Nanobody edits against a bacterial integron gene cassette protein

The surface covered by the nanobody was an acidic, partly aromatic patch of a bacterial integron gene cassette protein, formed by a short helix, two loops and the neighbouring strands. No design was made or assayed, and all structures and outcomes here are computed predictions.

Target sequence: MNLIACEEIDWHDCVIRSVLISPVNDQVELLVDYPVNWDENQWAPRVLKFLDAHGYKEYEGPFAGTPTILAATSSTQQNGWKLIRLDTNAGFREVFCKGISLELPATG

Starting nanobody sequence: EVQLVESGGGLVQTGDSLRLSCAASGSILSNPPAAWFRQAPGKQRELVARVTSGGGPKYADFAKVRFTISRDTAKQTVYLQMSSLRPEDTAVYYCAVRLRAGLYWGQGTQVTVSS

Predicted structure:
Amino acid sequence: MNLIACEEIDWHDCVIRSVLISPVNDQVELLVDYPVNWDENQWAPRVLKFLDAHGYKEYEGPFAGTPTILAATSSTQQNGWKLIRLDTNAGFREVFCKGISLELPATG
Amino acid sequence: EVQLVESGGGLVQTGDSLRLSCAASGSILSNPPAAWFRQAPGKQRELVARVTSGGGPKYADFAKVRFTISRDTAKQTVYLQMSSLRPEDTAVYYCAVRLRAGLYWGQGTQVTVSS
């Protein structure tokens, strides 16, 4: 399991291409454009996977385009779950989870 | 659009400490990922350290022990704390940020470490 701390993820300017919610596995996956080469400003698809995930919610209004992540925060709840808040150009999204992984897309 | 201004460079002696600052300005909704690079005469520019928007650092091998990258999000400023400086650290130090439109570079600040 390749867990990554929220503050170590390069959230800024990641475009959210799709969301997959898998309640059977308690997972939420964001397919994003992710920065993969700092020196060359190179972007590639990656999956930000929230593990033991519940309560994924979007508090965003309609707008033209695809949501772009501007910032993320993590706060530990009383029961040990983390609340992840993603501020986007269209509002914000939230999810409770036990961890986050950064993975290659499954069919890449 | 982001403009970057480095400061804090200068002439110091071996063993000294020095803190570089990189102040960002412009129309930004949050702090972009930032990095420090350096370029010594006749050498290629090399990454020293980088930091995510959330403050997660990563370092080149030569910098891991002696240098610390950090940021102050309220001031939109990124720092490089350099300790135990050596003559081989002599270089122009450049600040950069990564935006979707591309990399933006500062003008650089000279650090010179005398023996």
């Amino acid at each position: 399991m390749n867990l990554i701390a929220c503050e170590e993820i390069d959230w800024h300017d990641c475009v959210i291409r799709s969301v997959l919610i898998s309640p059977v596995n308690d997972q939420v996956e964001l397919l994003v454009d992710y920065p993969v080469n700092w020196d060359e400003n190179q972007w590639a698809p990656r999956v930000l996977k929230f593990l033991d995930a519940h309560g994924y919610k979007e508090y965003e209004g309609p707008f033209a385009g695809t949501p772009t992540i501007l910032a993320a925060t993590s706060s530990t709840q009383q029961n040990g779950w983390k609340l992840i808040r993603l501020d986007t150009n269209a509002g914000f999204r939230e999810v409770f989870c036990k961890g986050i992984s950064l993975e290659l897309p499954a069919t890449g | 659009e982001v403009q970057l201004v480095e400061s804090g460079g200068g002439l110091v002696q071996t063993g000294d400490s020095l803190r570089l600052s990189c102040a960002a300005s412009g129309s930004i909704l949050s702090n972009p990922p930032a990095a420090w690079f350096r370029q010594a005469p006749g050498k290629q520019r090399e990454l020293v350290a980088r930091v995510t928007s959330g403050g997660g650092p990563k370092y080149a091998d030569f910098a891991k022990v002696r240098f610390t990258i950090s940021r102050d999000t309220a001031k939109q400023t990124v720092y490089l704390q350099m300790s135990s400086l050596r003559p081989e650290d002599t270089a122009v130090y450049y600040c950069a940020v990564r935006l979707r439109a591309g990399l933006y570079w500062g003008q650089g600040t000279q650090v010179t470490v005398s023996s």

Residues are numbered sequentially along each chain, without an antibody numbering scheme. In the starting model, the binder's Pro33 and Ala35 (CDR1), Arg50 (CDR2), and Arg98 and Leu103 (CDR3) surrounded the target's Trp38, with framework Phe37 against the adjacent target Asp39. Arg50 also formed a salt bridge with target Asp10. Binder Thr52 and Gly56 hydrogen-bonded to the backbone of target Glu7, and the backbone of binder Arg100 bonded to target Asp13. Each mutant was built on and compared with the template, meaning the best design up to that point. Edits always refer to the binder.

G54S/V97A left the modelled interface about the same. In CDR2, Gly54 had only grazed target Glu7, whereas serine packed against it and hydrogen-bonded to the backbone of target Ala72. In CDR3, position 97 stayed at the fringe of target Trp38 with either side chain. The added hydrogen bond came with no net gain, and neither edit was kept.

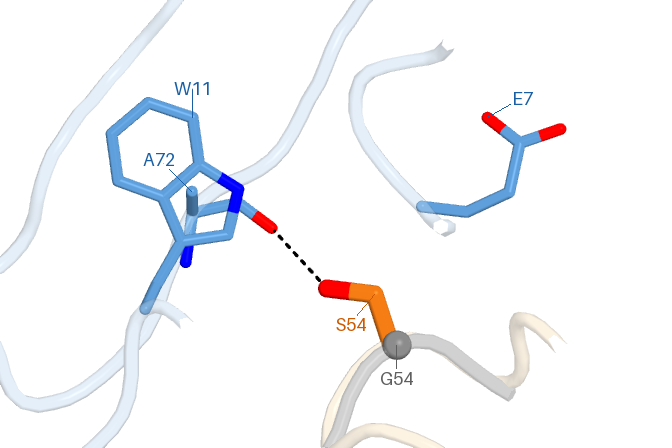
G54S near target Glu7, Trp11 and Ala72, with the old side chain in gray, the new one in orange and target residues in blue. In every panel, a dashed line is a polar contact in that particular model; the text counts only contacts that most of the models share.

With A96W, the modelled interface deteriorated. Ala96, at the base of CDR3, had made marginal contact with target Trp38, and the mutant could not be placed reliably on the target. An indole ring may have been too large for this spot.

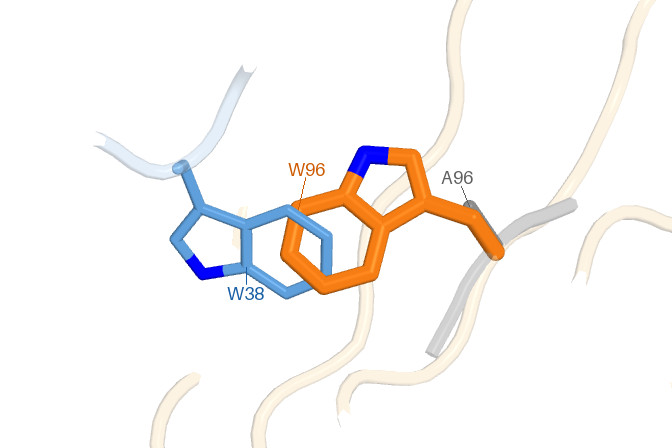
A96W laid onto the template's pose, beside target Trp38.

S30I made no appreciable difference to the modelled interface. Ser30 in CDR1 had lightly brushed target His12 and Leu70. The position of the isoleucine mutant was uncertain, so its contacts could not be read, and the template stayed.

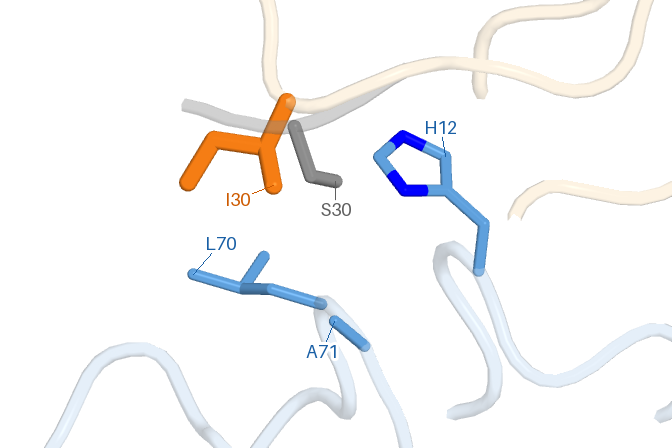
S30I with target His12, Leu70 and Ala71.

S30H also left the modelled interface essentially unchanged. Histidine reached further than serine and packed against target Leu70, but without benefit, which suggested that this edge of the site contributed little. Ser30 was retained.

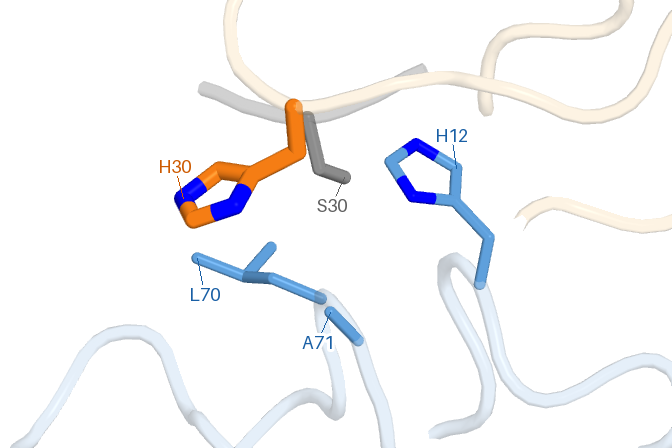
S30H with target His12, Leu70 and Ala71.

The modelled interface deteriorated with A96E. Replacing the alanine at the margin of target Trp38 gave no dependable binding geometry. A carboxylate could be unwelcome near target Asp39, but since uncharged tryptophan had also fared poorly, limited room was the simpler inference.

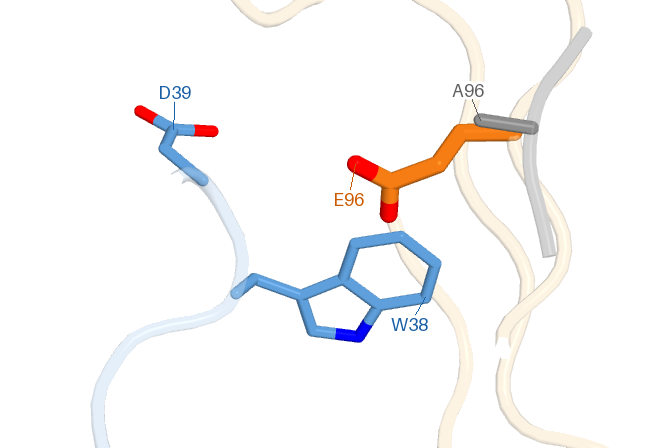
A96E laid onto the template's pose, with target Trp38 and Asp39.

A35N caused the modelled interface to deteriorate. The methyl group of Ala35 had rested on target Trp38, and with asparagine the placement of the nanobody became uncertain. A larger, polar amide probably suited this close contact with an aromatic ring less well.

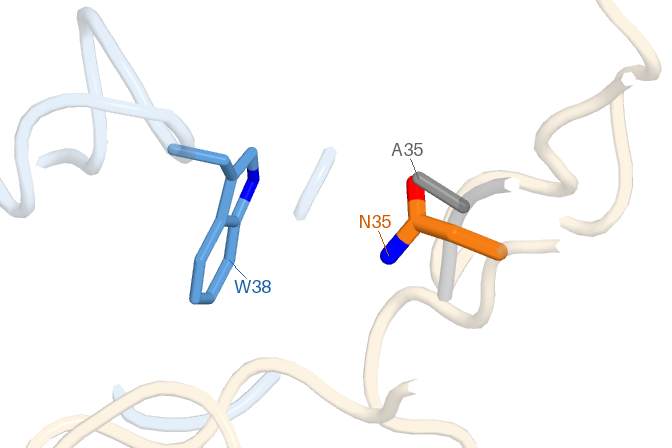
A35N beside target Trp38.

For T52W/V97M, the modelled interface deteriorated. Thr52 had hydrogen-bonded to the backbone of target Glu7 and packed against Asp10, while Val97 had scarcely reached target Trp38. No reliable complex emerged. Exchanging a compact hydroxyl-bearing side chain for a bulky ring was a plausible cause, though the methionine could also have contributed.

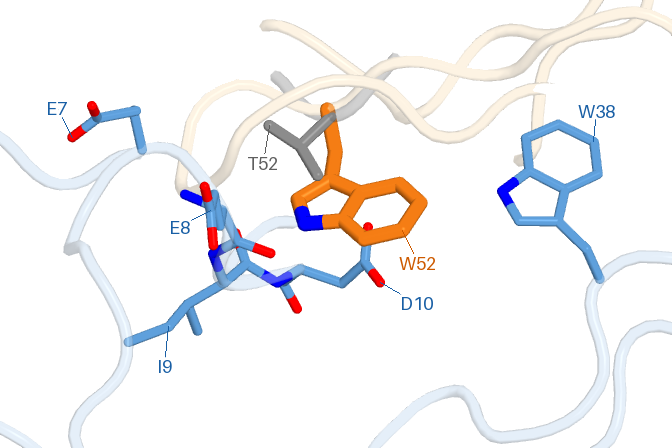
T52W laid onto the template's pose, with target Glu7, Glu8, Asp10 and Trp38.

S53P/G102L produced a deterioration in the modelled interface. Ser53 in CDR2 had only skimmed target His12, as had Gly102 in CDR3 with target Asn41, and the mutant's placement was unresolved. Introducing proline and removing glycine both restrict the backbone, so either edit might have disturbed its loop.

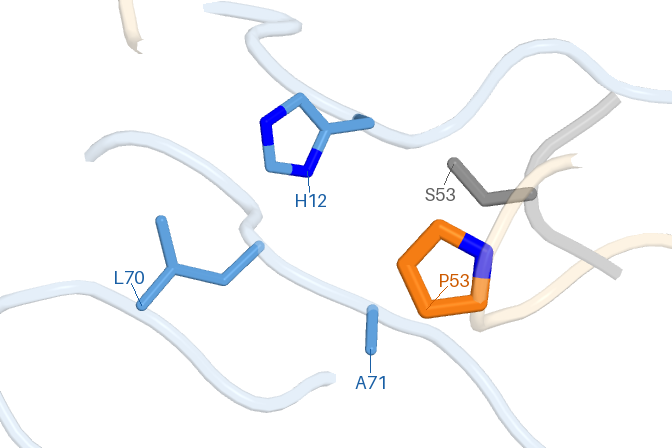
S53P with target His12, Leu70 and Ala71.

After R50L, the modelled interface deteriorated. Arg50 had both paired with target Asp10 and lain against Trp38, and the mutant had no trustworthy orientation on the target. Leucine can pack against a ring but cannot form a salt bridge, so the loss of arginine's charge and reach was the likely reason.

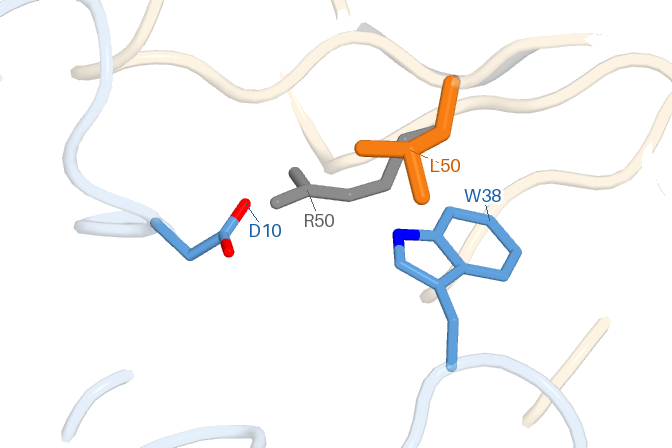
R50L laid onto the template's pose, with target Asp10 and Trp38.

G54L improved the modelled interface. Where glycine had hardly met target Glu7, leucine packed against Cys6, Glu7, Trp11 and Ala72. Its branched, nonpolar side chain appeared to fill space beside the target's helix that glycine left empty and the earlier serine only partly occupied. This mutant became the template.

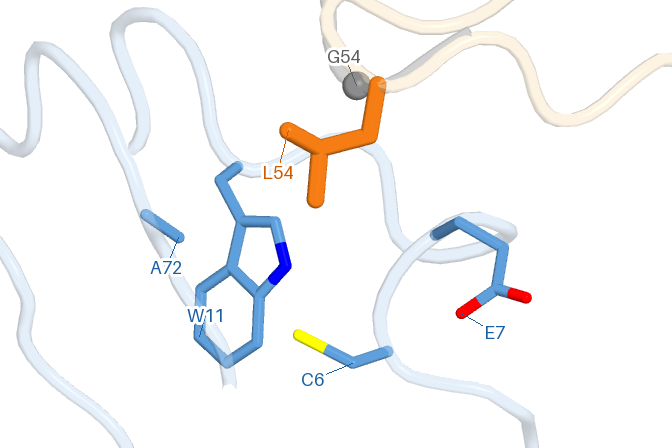
G54L with target Cys6, Glu7, Trp11 and Ala72.

With L99I, the modelled interface held roughly steady. Both isomers at this CDR3 position made only glancing contact with target Asp13, and elsewhere binder Leu103 lost its packing against target Asp39. Rearranging a hydrocarbon side chain offered nothing new to an acidic neighbour, and the edit was dropped.

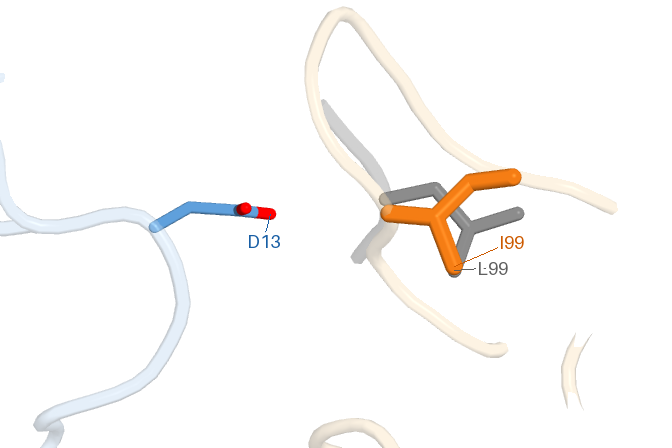
L99I beside target Asp13.

S53R/L54M made the modelled interface deteriorate sharply. The template had Ser53 at the edge of target His12 and Leu54 against target Cys6, Glu7, Trp11 and Ala72, whereas the mutant could not be positioned with confidence. Arginine may have crowded the CDR2 turn, or flexible methionine may have replaced leucine poorly; the two effects could not be separated.

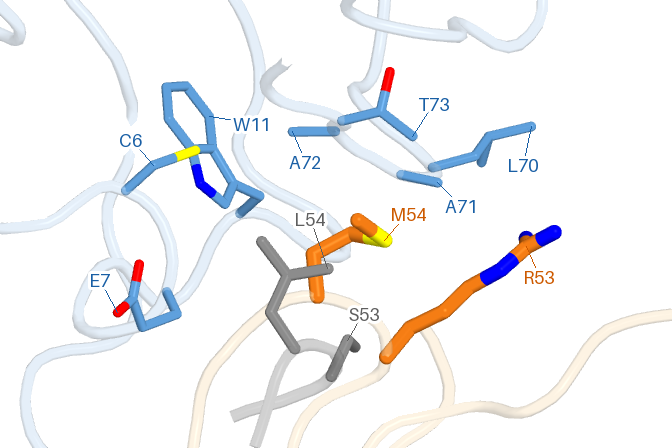
S53R/L54M with target Cys6, Glu7, Trp11, Leu70 and Ala72.

The modelled interface deteriorated when P33L was introduced. Pro33 had packed against both target His12 and Trp38, and leucine left the binding arrangement in doubt. Proline's compact ring probably fitted these aromatic side chains while also steadying CDR1.

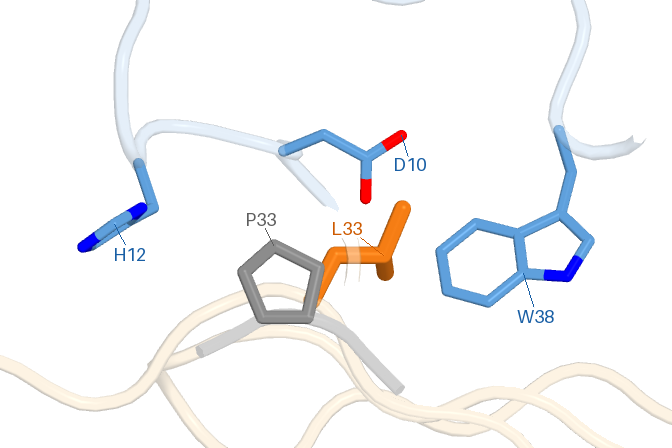
P33L with target Asp10, His12 and Trp38.

L99D/G102E brought an improvement in the modelled interface. Leu99 had been marginal to target Asp13, but aspartate hydrogen-bonded to target His12. Glu102 made no persistent target contact, where glycine had grazed Asn41. Elsewhere, binder Leu29 packed against target His12, binder Lys58 gained a salt bridge to target Asp10 and a hydrogen bond to the Glu8 backbone, and binder Leu103 lost its packing on target Asp39. The bond to histidine may explain why added negative charge was accepted on an acidic surface, although neither edit was tried alone. Both entered the template.

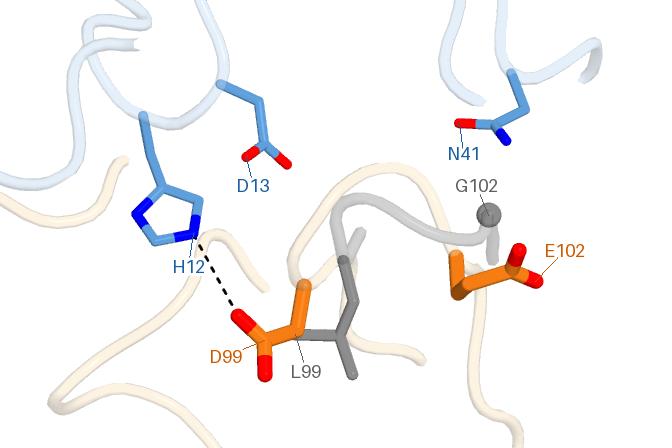
L99D/G102E with target His12, Asp13 and Asn41.

Under L54F/R98K, the modelled interface deteriorated. Leu54 by then packed against target Cys6 and Glu7, and phenylalanine extended this to Trp11, Ala72 and Thr73. Arg98 had lain against target Trp38 and Trp43; lysine kept Trp38 and hydrogen-bonded to its backbone, but lost Trp43. Lysine lacks the flat guanidinium group that packs well on indole rings, which may have mattered, but this pair could not show which edit was responsible.

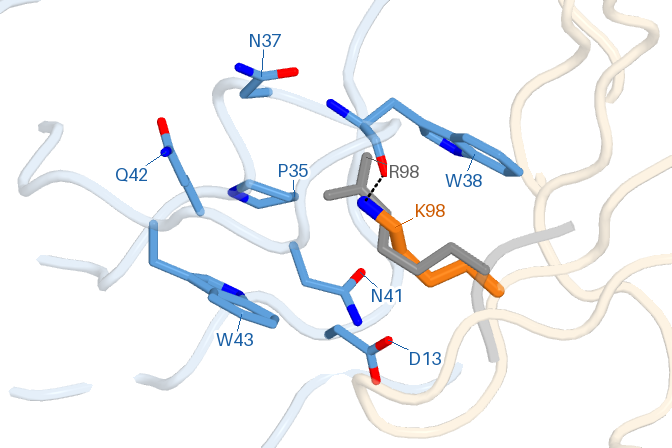
R98K with target Pro35, Trp38, Asn41 and Trp43.

A101R improved the modelled interface by a large margin. Ala101 in CDR3 had bonded through its backbone to target Asp13 and Asn41 and packed against Trp43. Arginine kept these contacts, added a salt bridge to target Asp33, and both packed against Asp13 and hydrogen-bonded to its backbone. A long, positive side chain seemed well matched to this acidic area beside a tryptophan. Binder Lys58 lost its bonds to target Glu8 and Asp10, but binder Arg50 took up the Glu8 backbone, Arg98 formed a salt bridge with Asp10, and Thr52 packed against Asp10. The edit was carried forward.

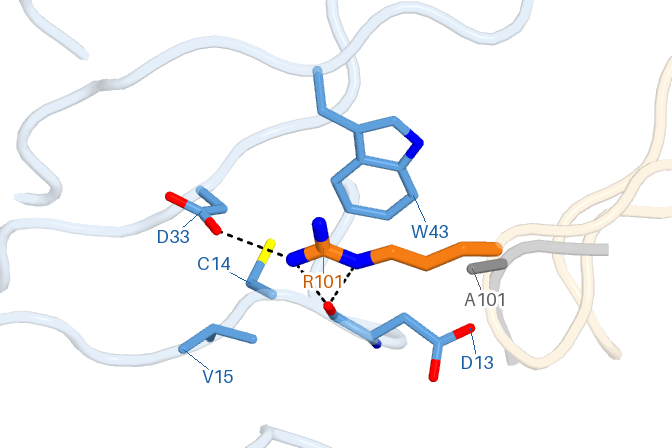
A101R with target Asp13, Cys14, Val15, Asp33 and Trp43.

With L29A, the modelled interface improved. Leu29 in CDR1 had packed against target His12, which alanine hardly reached. Binder Arg50 also lost its hydrogen bond to the target Glu8 backbone, and binder Arg101 its packing against target Asp13. These losses did not explain the gain, but the mutant became the template.

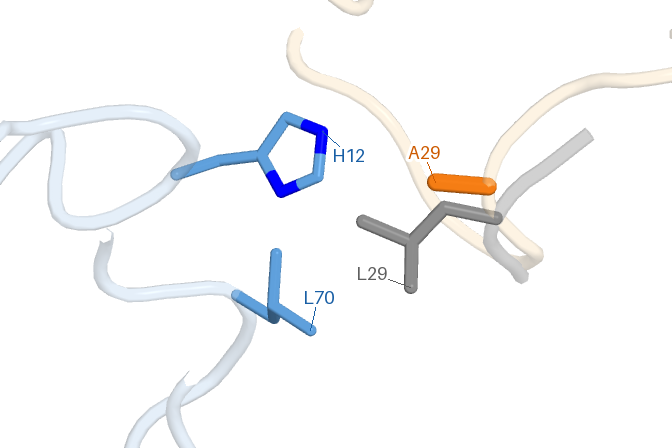
L29A with target His12 and Leu70.

A steep deterioration of the modelled interface followed S53L/V97S. Leucine packed against target Trp11, His12 and Ala71, where Ser53 had only brushed His12, and position 97 remained peripheral to target Trp38. The contacts did not account for the decline. Every mutant that replaced Ser53 had fared poorly, but each carried a second edit, and here the loss of valine could have unsettled the base of CDR3.

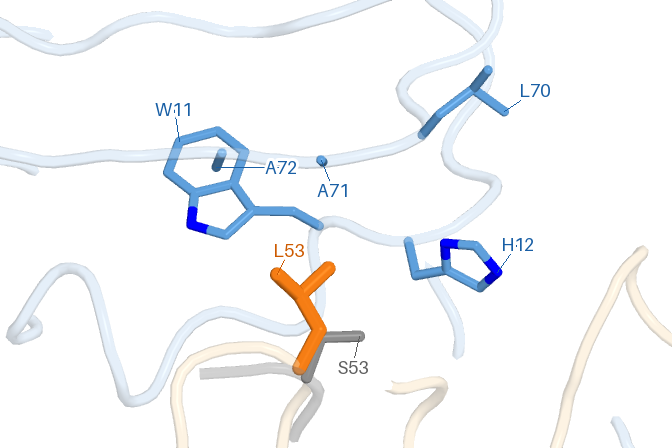
S53L with target Trp11, His12, Leu70, Ala71 and Ala72.

L54F on its own made the modelled interface deteriorate. Leucine had packed against target Cys6 and Glu7, while phenylalanine lay against Glu7, Trp11 and Ala72. The rigid ring touched more of the target but presumably fitted less well. This also meant that the earlier decline with L54F/R98K could not simply be assigned to the lysine. Leu54 stayed.

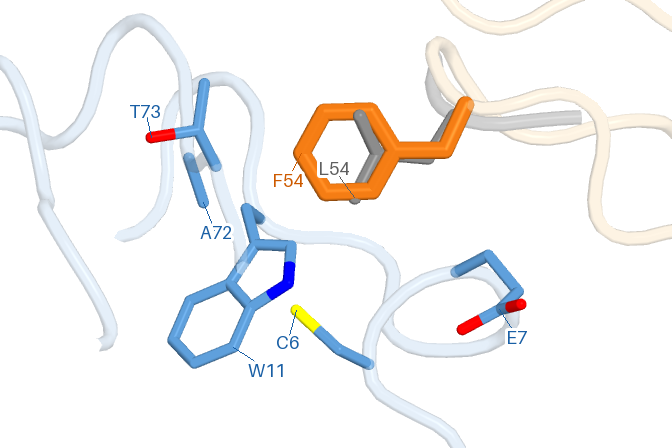
L54F with target Cys6, Glu7, Trp11, Ala72 and Thr73.

The best design overall was L29A/G54L/L99D/A101R/G102E. Its modelled interface was greatly improved over the start and was predicted with confidence.

Final nanobody sequence: EVQLVESGGGLVQTGDSLRLSCAASGSIASNPPAAWFRQAPGKQRELVARVTSLGGPKYADFAKVRFTISRDTAKQTVYLQMSSLRPEDTAVYYCAVRDRRELYWGQGTQVTVSS

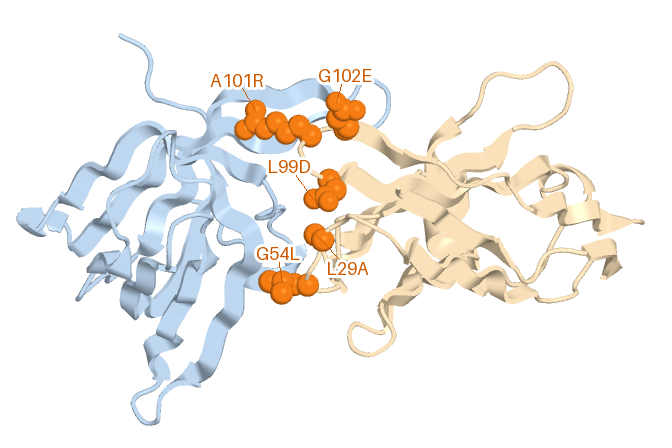
The whole final complex, with the target in pale blue, the binder in pale orange and the side chains that differ from the start as orange spheres.

Taken together, the predictions favored a binder that enclosed the target's Trp38 and met the surrounding aspartates with arginines. Binder Pro33, Ala35, Phe37, Arg50, Arg98 and Leu103 lined that tryptophan in the final model. Arg50 and Arg98 paired with target Asp10, and Arg101, the most beneficial single edit, paired with target Asp33 while resting on Trp43. At the target's helix, the preferred arrangement was a medium-sized aliphatic residue at binder position 54, flanked by the hydrogen bonds from Thr52 and Gly56 to the Glu7 backbone. Near target His12, the models favored alanine over leucine at binder position 29 and accepted a hydrogen-bonding Asp99, introduced together with Glu102, despite the like charge of nearby target Asp13.

The predictions argued against enlarging binder Ala35 or Ala96, replacing Pro33 or Arg50 with leucine, and putting phenylalanine at position 54. Replacing Thr52 or Ser53 also looked risky, although that evidence came only from paired edits. Extra contact at the rim, as at binder position 30, was not enough to help: the models favored side chains whose size and charge matched the part of the target they faced.